# Fitting a helical minibinder to a loop-rich face of a tyrosine phosphatase

This site on the protein tyrosine phosphatase from Leptonema illini poses a mixed chemical problem. Hydrophobic side chains lie among charged ones, and much of the surface is loop, with backbone groups open to hydrogen bonding. A binder has to cover the greasy parts without stranding polar atoms away from water. Here the candidate is a 72-residue helical minibinder. Every structure and outcome below is computed, and none is measured.

Target sequence: MKKISVLFLCTGNTCRSQMADGYLRGRYGDRFESHSSGSAPDLRKFSETNGVHPYALEMLKRYGIATEGLHSKLWTPYIKGEIPIDIVLTLCGSGRDELEEACPIFPGRAVKAHWGVDDPSHVKGTAEEIDRAFEDAFRIIRRRIDALAALPVETMSREELQREVLHIAAMA

Starting binder: GRSMSNAELFRRIEEILLEVLEIFLEAGRPPTEEEMYDYFENHGIKLTGKSAEKYYKQLMELYQIYAERQQQ

Predicted starting complex, target first:
């Protein structure tokens, strides 16, 4: 049976889309083919962890999710259609810094929704405050992914799936 | 009604950018920055500052990729 392919998309592809990709892959990888990418990643950041924010890796590990192979990458193969995707989920939040970053758009006929989550990497403070921001963001991401996985996505019409992924966006 | 949620705002921006992309792919040339801004303003959205410049950069990347795909 062919898996449903999902692309989690944000600007940097360092934390939110990585946590989403890891979670979907780790918990629902038997039904979903998970991907992540960024429209404008800075591939020089977090080079020791392949472009992935260390706190994002810690969140995944805390929930027992394997992190091997996670890395930041540019969205170009997806936009060119070289890697087909059924569902595209953008994760840009509403914080002032993010309103200036231009959330990526994805042309084409994939089912699409904006599942916005504020970027926890912009939080300044103690390590405890930053950890809490990452856990809060990851909680929203997990809740939405669990809701997606609760749907019979393999047998739904595209129109039904489009309505449901938009509904899930409103849950948070 | 009134204020648009951030999710609705991003959905609207996406719709408008895709419309601009389609119009100019049909026209066979890329839009200018001013053409994109005018289109947004005619649809009730004023892009300002860094976001306007970054959306134009993204639109131009998408135009180049999709124009090349149409020649296939």
């Amino acid at each position: 049976m062919k898996k449903i392919s999902v692309l989690f998309l944000c600007t940097g592809n360092t934390c939110r889309s990585q946590m989403a990709d890891g979670y979907l892959r780790g918990r629902y990888g038997d039904r979903f083919e998970s991907h992540s990418s960024g429209s404008a990643p800075d591939l020089r950041k977090f080079s020791e962890t392949n472009g992935v924010h260390p706190y994002a890796l810690e969140m995944l590990k805390r929930y027992g999710i394997a992190t091997e192979g996670l890395h930041s990458k540019l969205w170009t193969p997806y936009i060119k259609g070289e890697i087909p995707i059924d569902i595209v989920l953008t994760l840009c939040g509403s914080g002032r810094d993010e309103l200036e970053e231009a959330c990526p758009i994805f042309p084409g006929r994939a089912v699409k929704a904006h599942w916005g989550v504020d970027d926890p990497s912009h939080v300044k403070g103690t390590a405890e405050e930053i950890d809490r921001a990452f856990e809060d963001a990851f909680r929203i991401i997990r809740r939405r992914i669990d809701a997606l996985a609760a749907l019979p996505v393999e047998t739904m019409s595209r129109e039904e799936l489009q309505r449901e992924v938009l509904h899930i966006a409103a849950m948070a | 009604g009134r204020s648009m949620s951030n999710a609705e705002l991003f959905r609207r921006i996406e719709e408008i950018l895709l419309e601009v992309l389609e119009i100019f792919l049909e026209a066979g040339r890329p839009p200018t920055e001013e053409e994109m801004y005018d289109y947004f303003e005619n649809h009730g959205i004023k892009l300002t500052g860094k976001s306007a410049e970054k959306y134009y950069k993204q639109l131009m990347e998408l135009y180049q990729i999709y124009a090349e795909r149409q020649q296939q």

The binder approaches with helices 1 and 3. Helix 1 lies against target Cys103, Ile105 and Pro107 and reaches the strand residues Lys112 and His114. Helix 3 follows the same target loop and continues to the target helix bearing Trp75, Ile79 and Lys80. Each round mutates the best design so far, called the reference, and is judged against it.

## Around the target's Ala102 to Ile105 loop

Round 1 combines F10K, K50F, Y55I and E61M. For this binder, the set is predicted to hinder binding severely. In the reference, binder Phe10 rests against target Cys103 and His114, while binder Tyr55 covers target Ala102 and hydrogen bonds to the Cys103 backbone. Binder Lys50 and Glu61 only graze the target.

The variant cannot be placed reliably, so its contacts are unknown. Losing two aromatic rings and a hydrogen bond is a plausible cause, though no single mutation can be blamed.

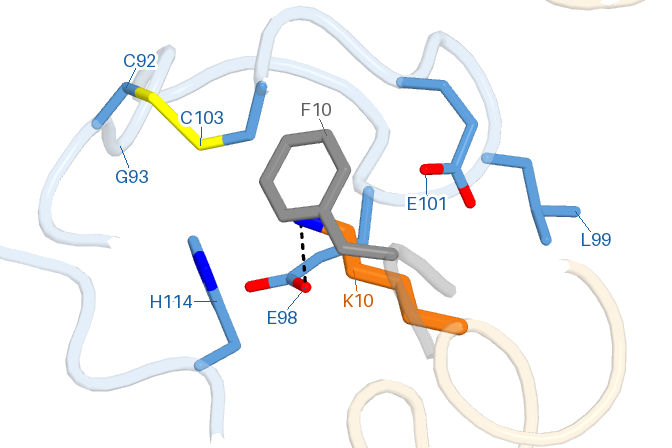
F10K near target Leu99, Cys103 and His114, with the old side chain gray, the new one orange and target residues blue. Throughout, dashed lines are the polar contacts of just the one model drawn; the discussion ignores those that don't recur across predictions.

Round 2 makes Q58G in helix 3. Predicted binding after this mutation is sharply reduced. Binder Gln58 sits against target Trp75 and Pro104 and hydrogen bonds to the backbone of Ile105, linking two parts of the site. Glycine has no side chain for either job and can also loosen a helix, which may be why no convincing complex emerges.

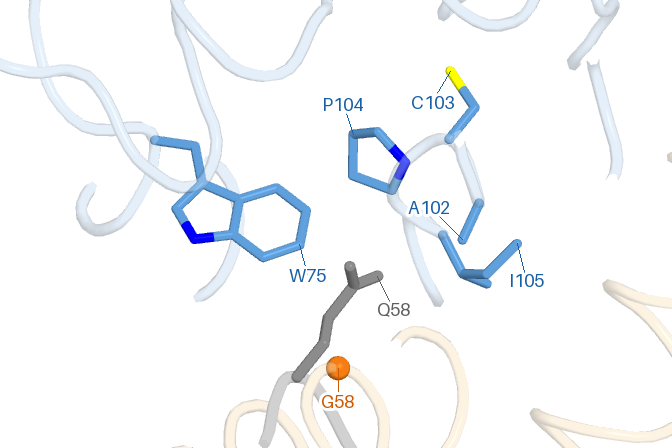
Q58G beside target Trp75, Pro104 and Ile105.

Round 3 pairs Q58M with E61T, and this binder is expected to bind about as avidly as the reference. Binder Met58 gives up the hydrogen bond but touches target Trp75, Ala102, Pro104 and Ile105, while binder Thr61 just brushes Trp75. Target Ile105 also gains contact with binder Tyr55 and loses it with Leu62. Methionine has roughly glutamine's reach, so broader packing may compensate for the missing bond. Neither mutation is kept.

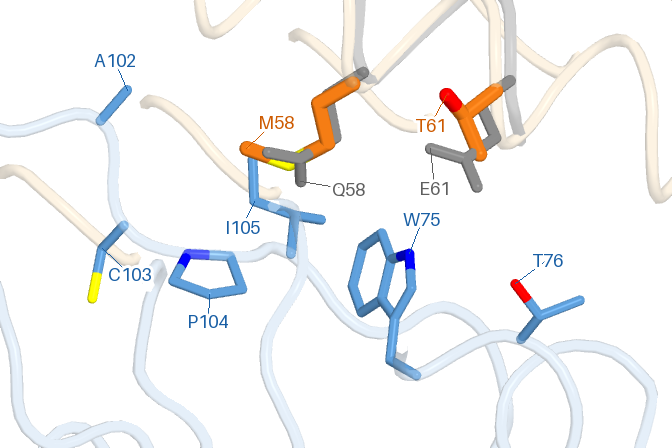
Q58M and E61T with target Trp75, Thr76 and the Ala102 to Ile105 stretch.

## The Ile79, Ile105 and Pro107 patch and its borders

Round 4 brings L62E and I65L to helix 3. Together they are predicted to hinder binding greatly. Binder Leu62 normally nestles among target Trp75, Ile79, Ile105 and Pro107, and binder Ile65 leans on target Ile79 and Lys80. The variant has no dependable bound model. I suspect the glutamate, since burying a carboxylate among nonpolar groups is costly, but the change of shape at position 65 could contribute.

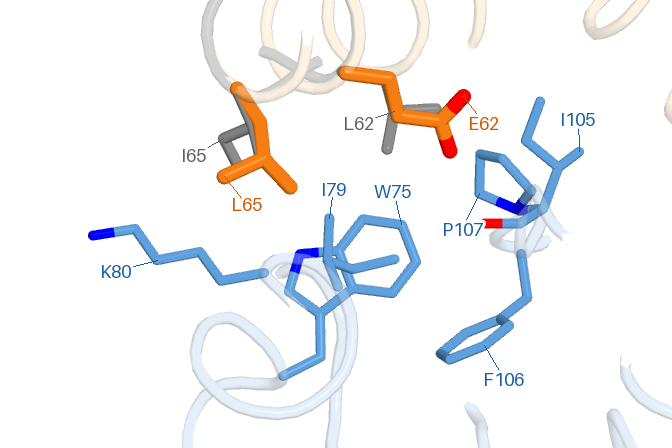
L62E and I65L, overlaid on the earlier design's pose, near target Trp75, Ile79, Lys80, Ile105 and Pro107.

Round 5 tests L17R and Y66W. Modelled binding after these mutations is reduced. Binder Leu17 contacts target Ile105, while binder Tyr66 lies on target Ile79 and Pro107 and hydrogen bonds to the Ile79 backbone. Arginine brings charge to a hydrophobic contact, and tryptophan exchanges the hydroxyl for a larger ring system. Either could interfere, but the variant's position is too uncertain to tell.

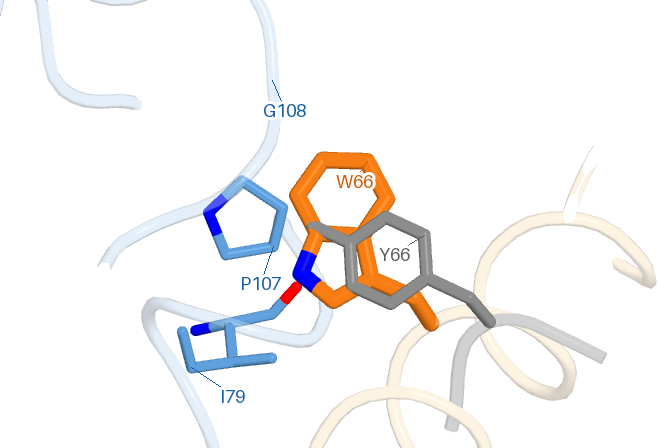
Y66W next to target Ile79, Pro107 and Gly108.

Round 6 puts F10H and E14M into helix 1, giving a binder expected to bind far less avidly than the reference. Binder Glu14 both touches target Ile105 and forms a salt bridge with target Lys112, a pairing methionine cannot make. Histidine is also smaller and more polar than the phenylalanine facing target Cys103 and His114. With no trustworthy placement of the variant, both explanations remain inferences.

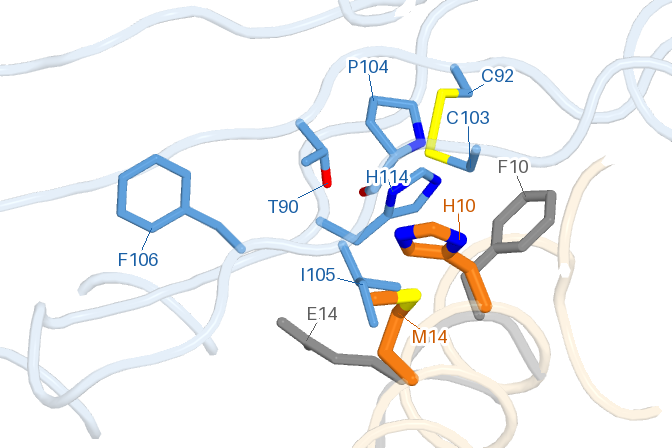
F10H and E14M, overlaid on the earlier design's pose, with target Cys103, Ile105 and His114.

Round 7 introduces L18K and I65E. For this binder, the pair is predicted to hinder binding badly. Binder Leu18 covers target Ile105 and Pro107, and binder Ile65 meets target Ile79 and Lys80. Glutamate might in principle pair with that lysine, yet no well-defined complex results. Putting charges at two hydrophobic contacts probably costs more than any such attraction returns.

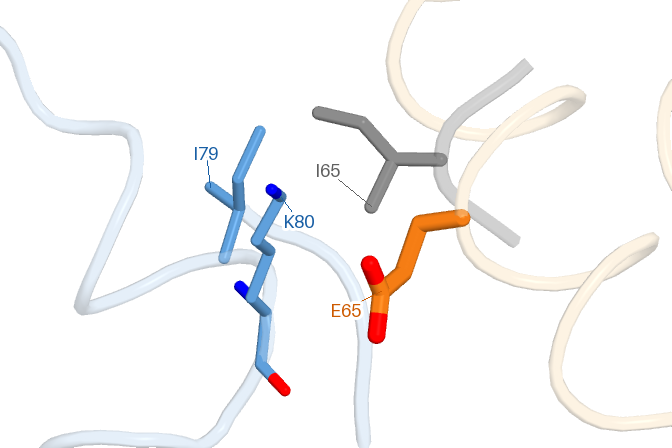
I65E alongside target Ile79 and Lys80.

Round 8 combines E14I with L18Q. Computed binding afterwards is much reduced, and again the binder has no settled position. Isoleucine cannot form the salt bridge to target Lys112, and glutamine offers a polar amide to target Ile105 and Pro107 in place of hydrocarbon. This round and the previous one suggest that binder position 18 prefers a nonpolar residue, although neither isolates it.

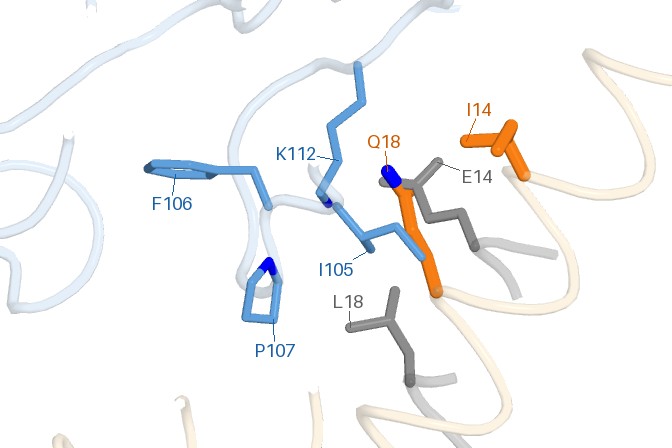
L18Q and E14I with target Ile105, Pro107 and Lys112.

Round 9 makes R69W near the end of helix 3. This binder is expected to bind less avidly than the reference. Binder Arg69 hydrogen bonds to the backbone of target Ile79 and lies along Lys80, whereas Trp69 merely skims that lysine. A flexible polar side chain seems to reach this edge better than a rigid ring does. The starting design is still the reference.

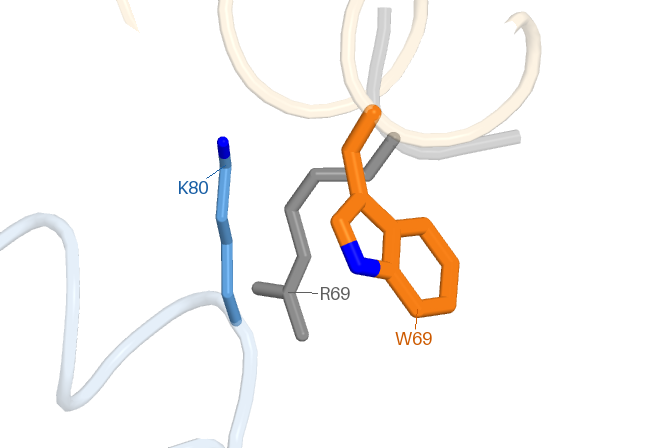
R69W near target Lys80, with the old binder overlaid on the new pose.

Round 10 makes L21H in helix 1, a mutation predicted to help binding. Both leucine and histidine rest on target Pro107. Elsewhere, binder Phe10 picks up target Leu99, and binder Glu14 loses its salt bridge to target Lys112. These contacts do not clearly explain the gain. L21H is carried forward in the new reference.

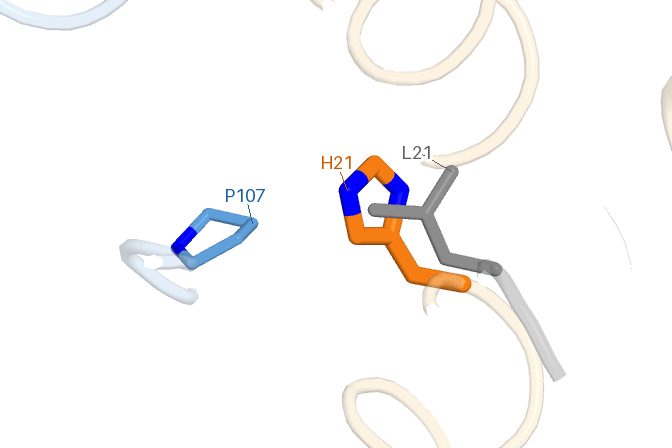
L21H against target Pro107.

## From His114 across the central loop to Trp75

Round 11 tries F10Y. Predicted binding after this mutation is essentially unchanged. In the current reference, binder Phe10 touches target Ser94, Leu99 and Cys103. Tyrosine keeps the latter two, adds packing against target His114, and hydrogen bonds to both Thr90 and His114. The new bonds may only repay the cost of taking the hydroxyl out of water. Phenylalanine stays.

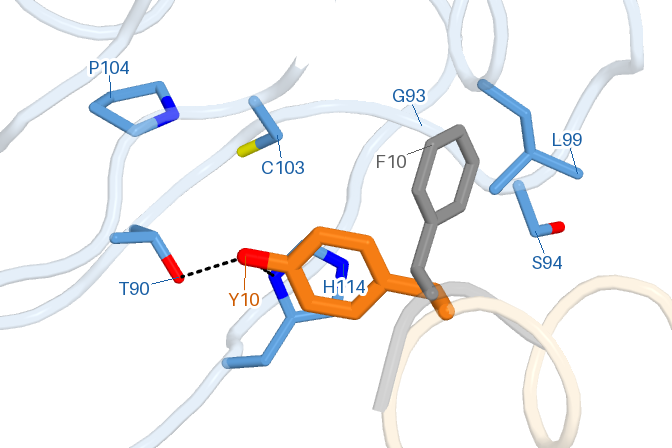
F10Y among target Thr90, Leu99, Cys103 and His114.

Round 12 pairs E14S with T48S, and the resulting binder is expected to bind less avidly than the reference. Binder Glu14 still lies against target Ile105, which the shorter serine hardly reaches. At binder loop position 48, threonine and serine alike make only glancing contact with target Glu100. That points tentatively to lost packing at position 14, where glutamate's carbon chain may matter even without a salt bridge.

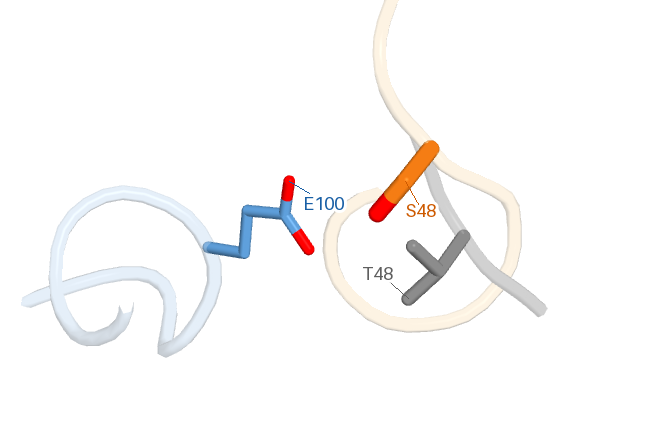
T48S near target Glu100.

Round 13 makes Q58A. For this binder, the mutation is predicted to hinder binding severely, leaving no reliable bound arrangement. Alanine can neither span target Trp75 and Pro104 nor offer a side-chain hydrogen bond to the Ile105 backbone. Because alanine suits helices well, flexibility alone is unlikely to explain the earlier glycine result. Taken with methionine's tolerance, this suggests that position 58 needs a side chain long enough to fill the space.

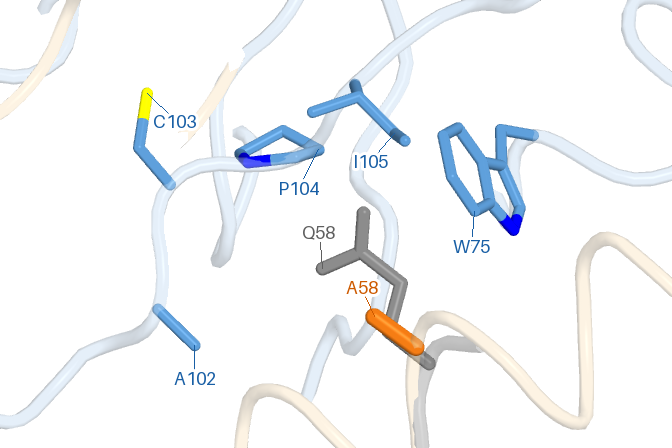
Q58A, overlaid on the earlier design's pose, with target Trp75, Pro104 and Ile105.

Round 14 changes helix 3 with S51A, E61Q, L62I and R69Q. Modelled binding after these mutations is improved, and all four join the reference. Binder Ala51 keeps serine's contact with target Glu100 and adds Leu99. Binder Gln61 retains the hydrogen bond that Glu61 by now makes to target Trp75, packs against that ring, and bonds to the backbone of target Ser39. An amide can donate hydrogen bonds where a carboxylate cannot, which may suit this spot.

Binder Ile62 holds target Trp75, Ile105 and Pro107 but releases Ile79, and binder Gln69 bonds to the backbone of target Lys80 instead of Ile79. Helix 1 contacts shift too: binder Phe10 trades target Leu99 for Ile105, and binder His21 leaves target Pro107. With so much moving, the credit belongs to the whole set.

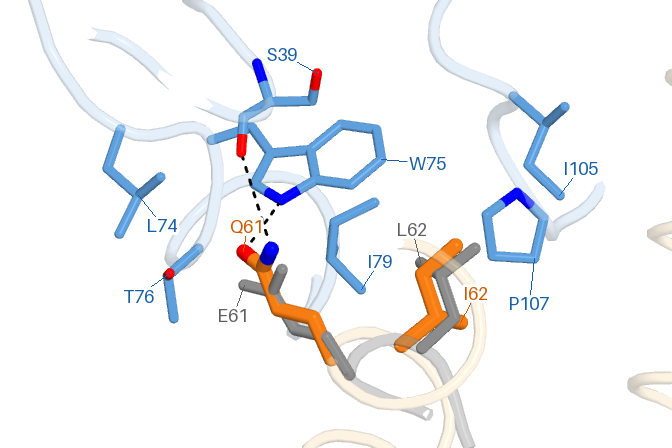
L62I and E61Q with target Ser39, Trp75, Ile79, Ile105 and Pro107.

## Along the loop from Gly93 to Pro107

Round 15 puts N6A and L17F into helix 1. This binder is expected to bind more avidly than the reference, and it takes over that role. Binder Asn6 touches target Gly95 and Glu98 and hydrogen bonds to the Gly95 backbone, whereas alanine simply sits against Ser94 and Gly95. Binder Phe17 meets target Ile105, as leucine does.

Meanwhile, binder Tyr55 loses its bond to target Cys103 and gains contact with Ile105, which binder Ile62 gives up. A broader nonpolar face at position 17 or alanine's helix preference at position 6 could account for the gain, but the two are not separated.

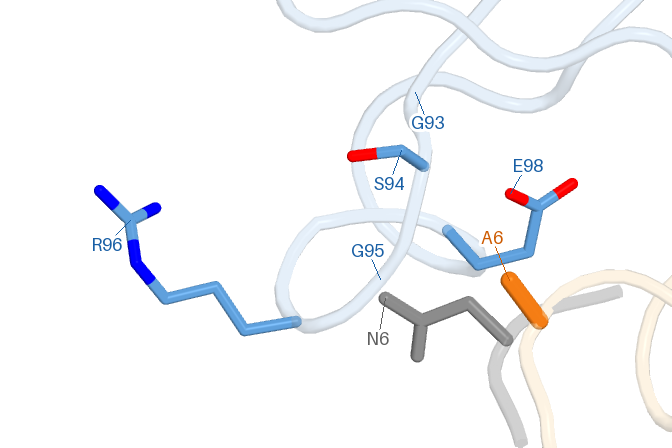
N6A beside target Ser94, Gly95, Arg96 and Glu98.

Round 16 combines A51I and K54G in helix 3. The pair is predicted to help binding, and both are kept. Binder Ile51 extends alanine's contact with target Leu99 to Glu101. Binder Gly54 surrenders lysine's hydrogen bond to the target Glu100 backbone and most of its contact with Ala102.

Nearby, binder Tyr55 packs against target Cys103 and recovers its backbone bond there, and binder Gln58 reaches target Ser39. Adding bulk on one helical turn and removing it on the next may let the loop settle more closely, although glycine could also be a tolerated cost.

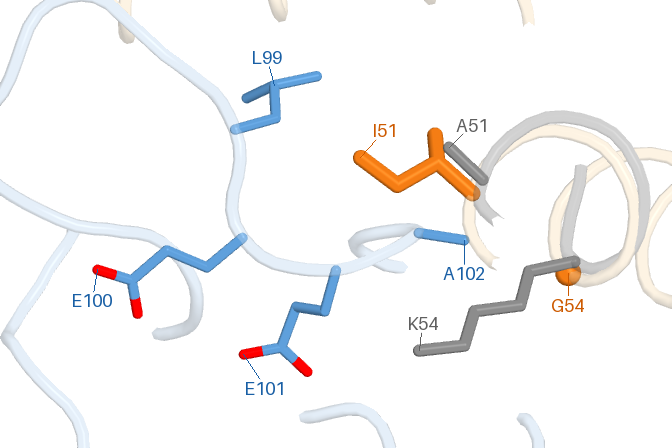
A51I and K54G along target Leu99, Glu100, Glu101 and Ala102.

Round 17 tests L18F and Y66L. Computed binding after these mutations is reduced. Binder Phe18 covers target Ile105 and Pro107 just as leucine does, but binder Leu66 makes no lasting contact, whereas tyrosine spans target Ile79 and Pro107. Binder Ile65 also loses touch with target Thr76. The missing ring at position 66 is the likelier cause, though crowding at position 18 cannot be excluded.

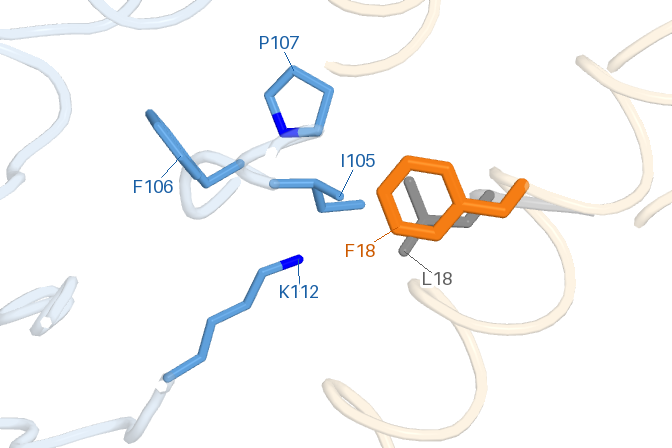
L18F with target Ile105, Phe106, Pro107 and Lys112.

Round 18 pairs A6Q with F10L, giving a binder expected to bind about as avidly as the reference. Binder Ala6 at this stage makes a main-chain hydrogen bond with the backbone of target Arg96. Glutamine instead touches target Gly93 and Ser94 and bonds to the Ser94 backbone. Binder Leu10 keeps target His114 but exchanges Cys103 and Ile105 for Leu99. The trades appear to balance, and the reference stands.

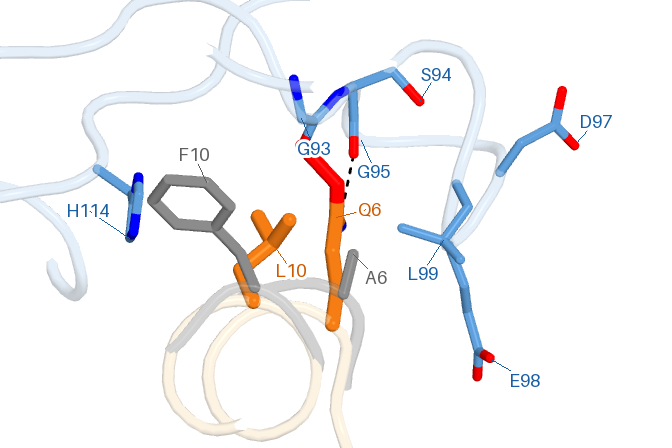
A6Q and F10L near target Gly93, Ser94, Leu99 and His114.

## The interface as a whole

The best design is the one from round 16, carrying N6A, L17F, L21H, S51I, K54G, E61Q, L62I and R69Q relative to the start. It is predicted to bind far better than the starting binder, and its interface is modelled with confidence.

Final binder: GRSMSAAELFRRIEEIFLEVHEIFLEAGRPPTEEEMYDYFENHGIKLTGKIAEGYYKQLMQIYQIYAEQQQQ

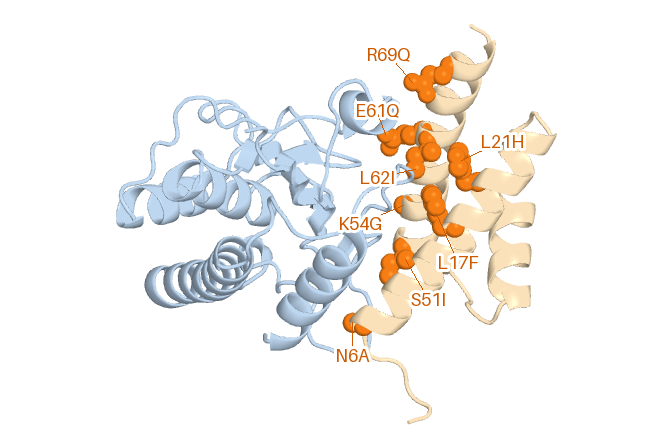
The whole final complex, with the target pale blue, the binder pale orange and side chains that differ from the start as orange spheres.

The predictions favor a hydrophobic cover over target Ile105 and Pro107, continuing to Trp75 and Ile79. Binder Phe17, Leu18, Ile62, Ile65 and Tyr66 supply it. Toward the other end, they favor a sizeable, mostly nonpolar side chain at binder position 10, facing target His114, and Ile51 against target Leu99, tested together with Gly54. Histidine is favored over leucine at binder position 21, without a clear structural reason.

Polar groups appear most useful where they also pack. Binder Tyr55 and Gln58 engage the central loop's backbone, and position 58 needs length, with methionine a tolerated alternative. At the edges, binder Gln61 and Gln69 reach the backbones of target Ser39 and Lys80, while binder Glu14 touches target Ile105 and, in the final model, again pairs with Lys112.

The clearest things to avoid are a tiny residue at binder position 58 and tryptophan at 69, each tested alone. From combined mutations, the predictions also disfavor charges at binder positions 10, 17, 18, 62 and 65, and replacing Glu14 or Tyr66.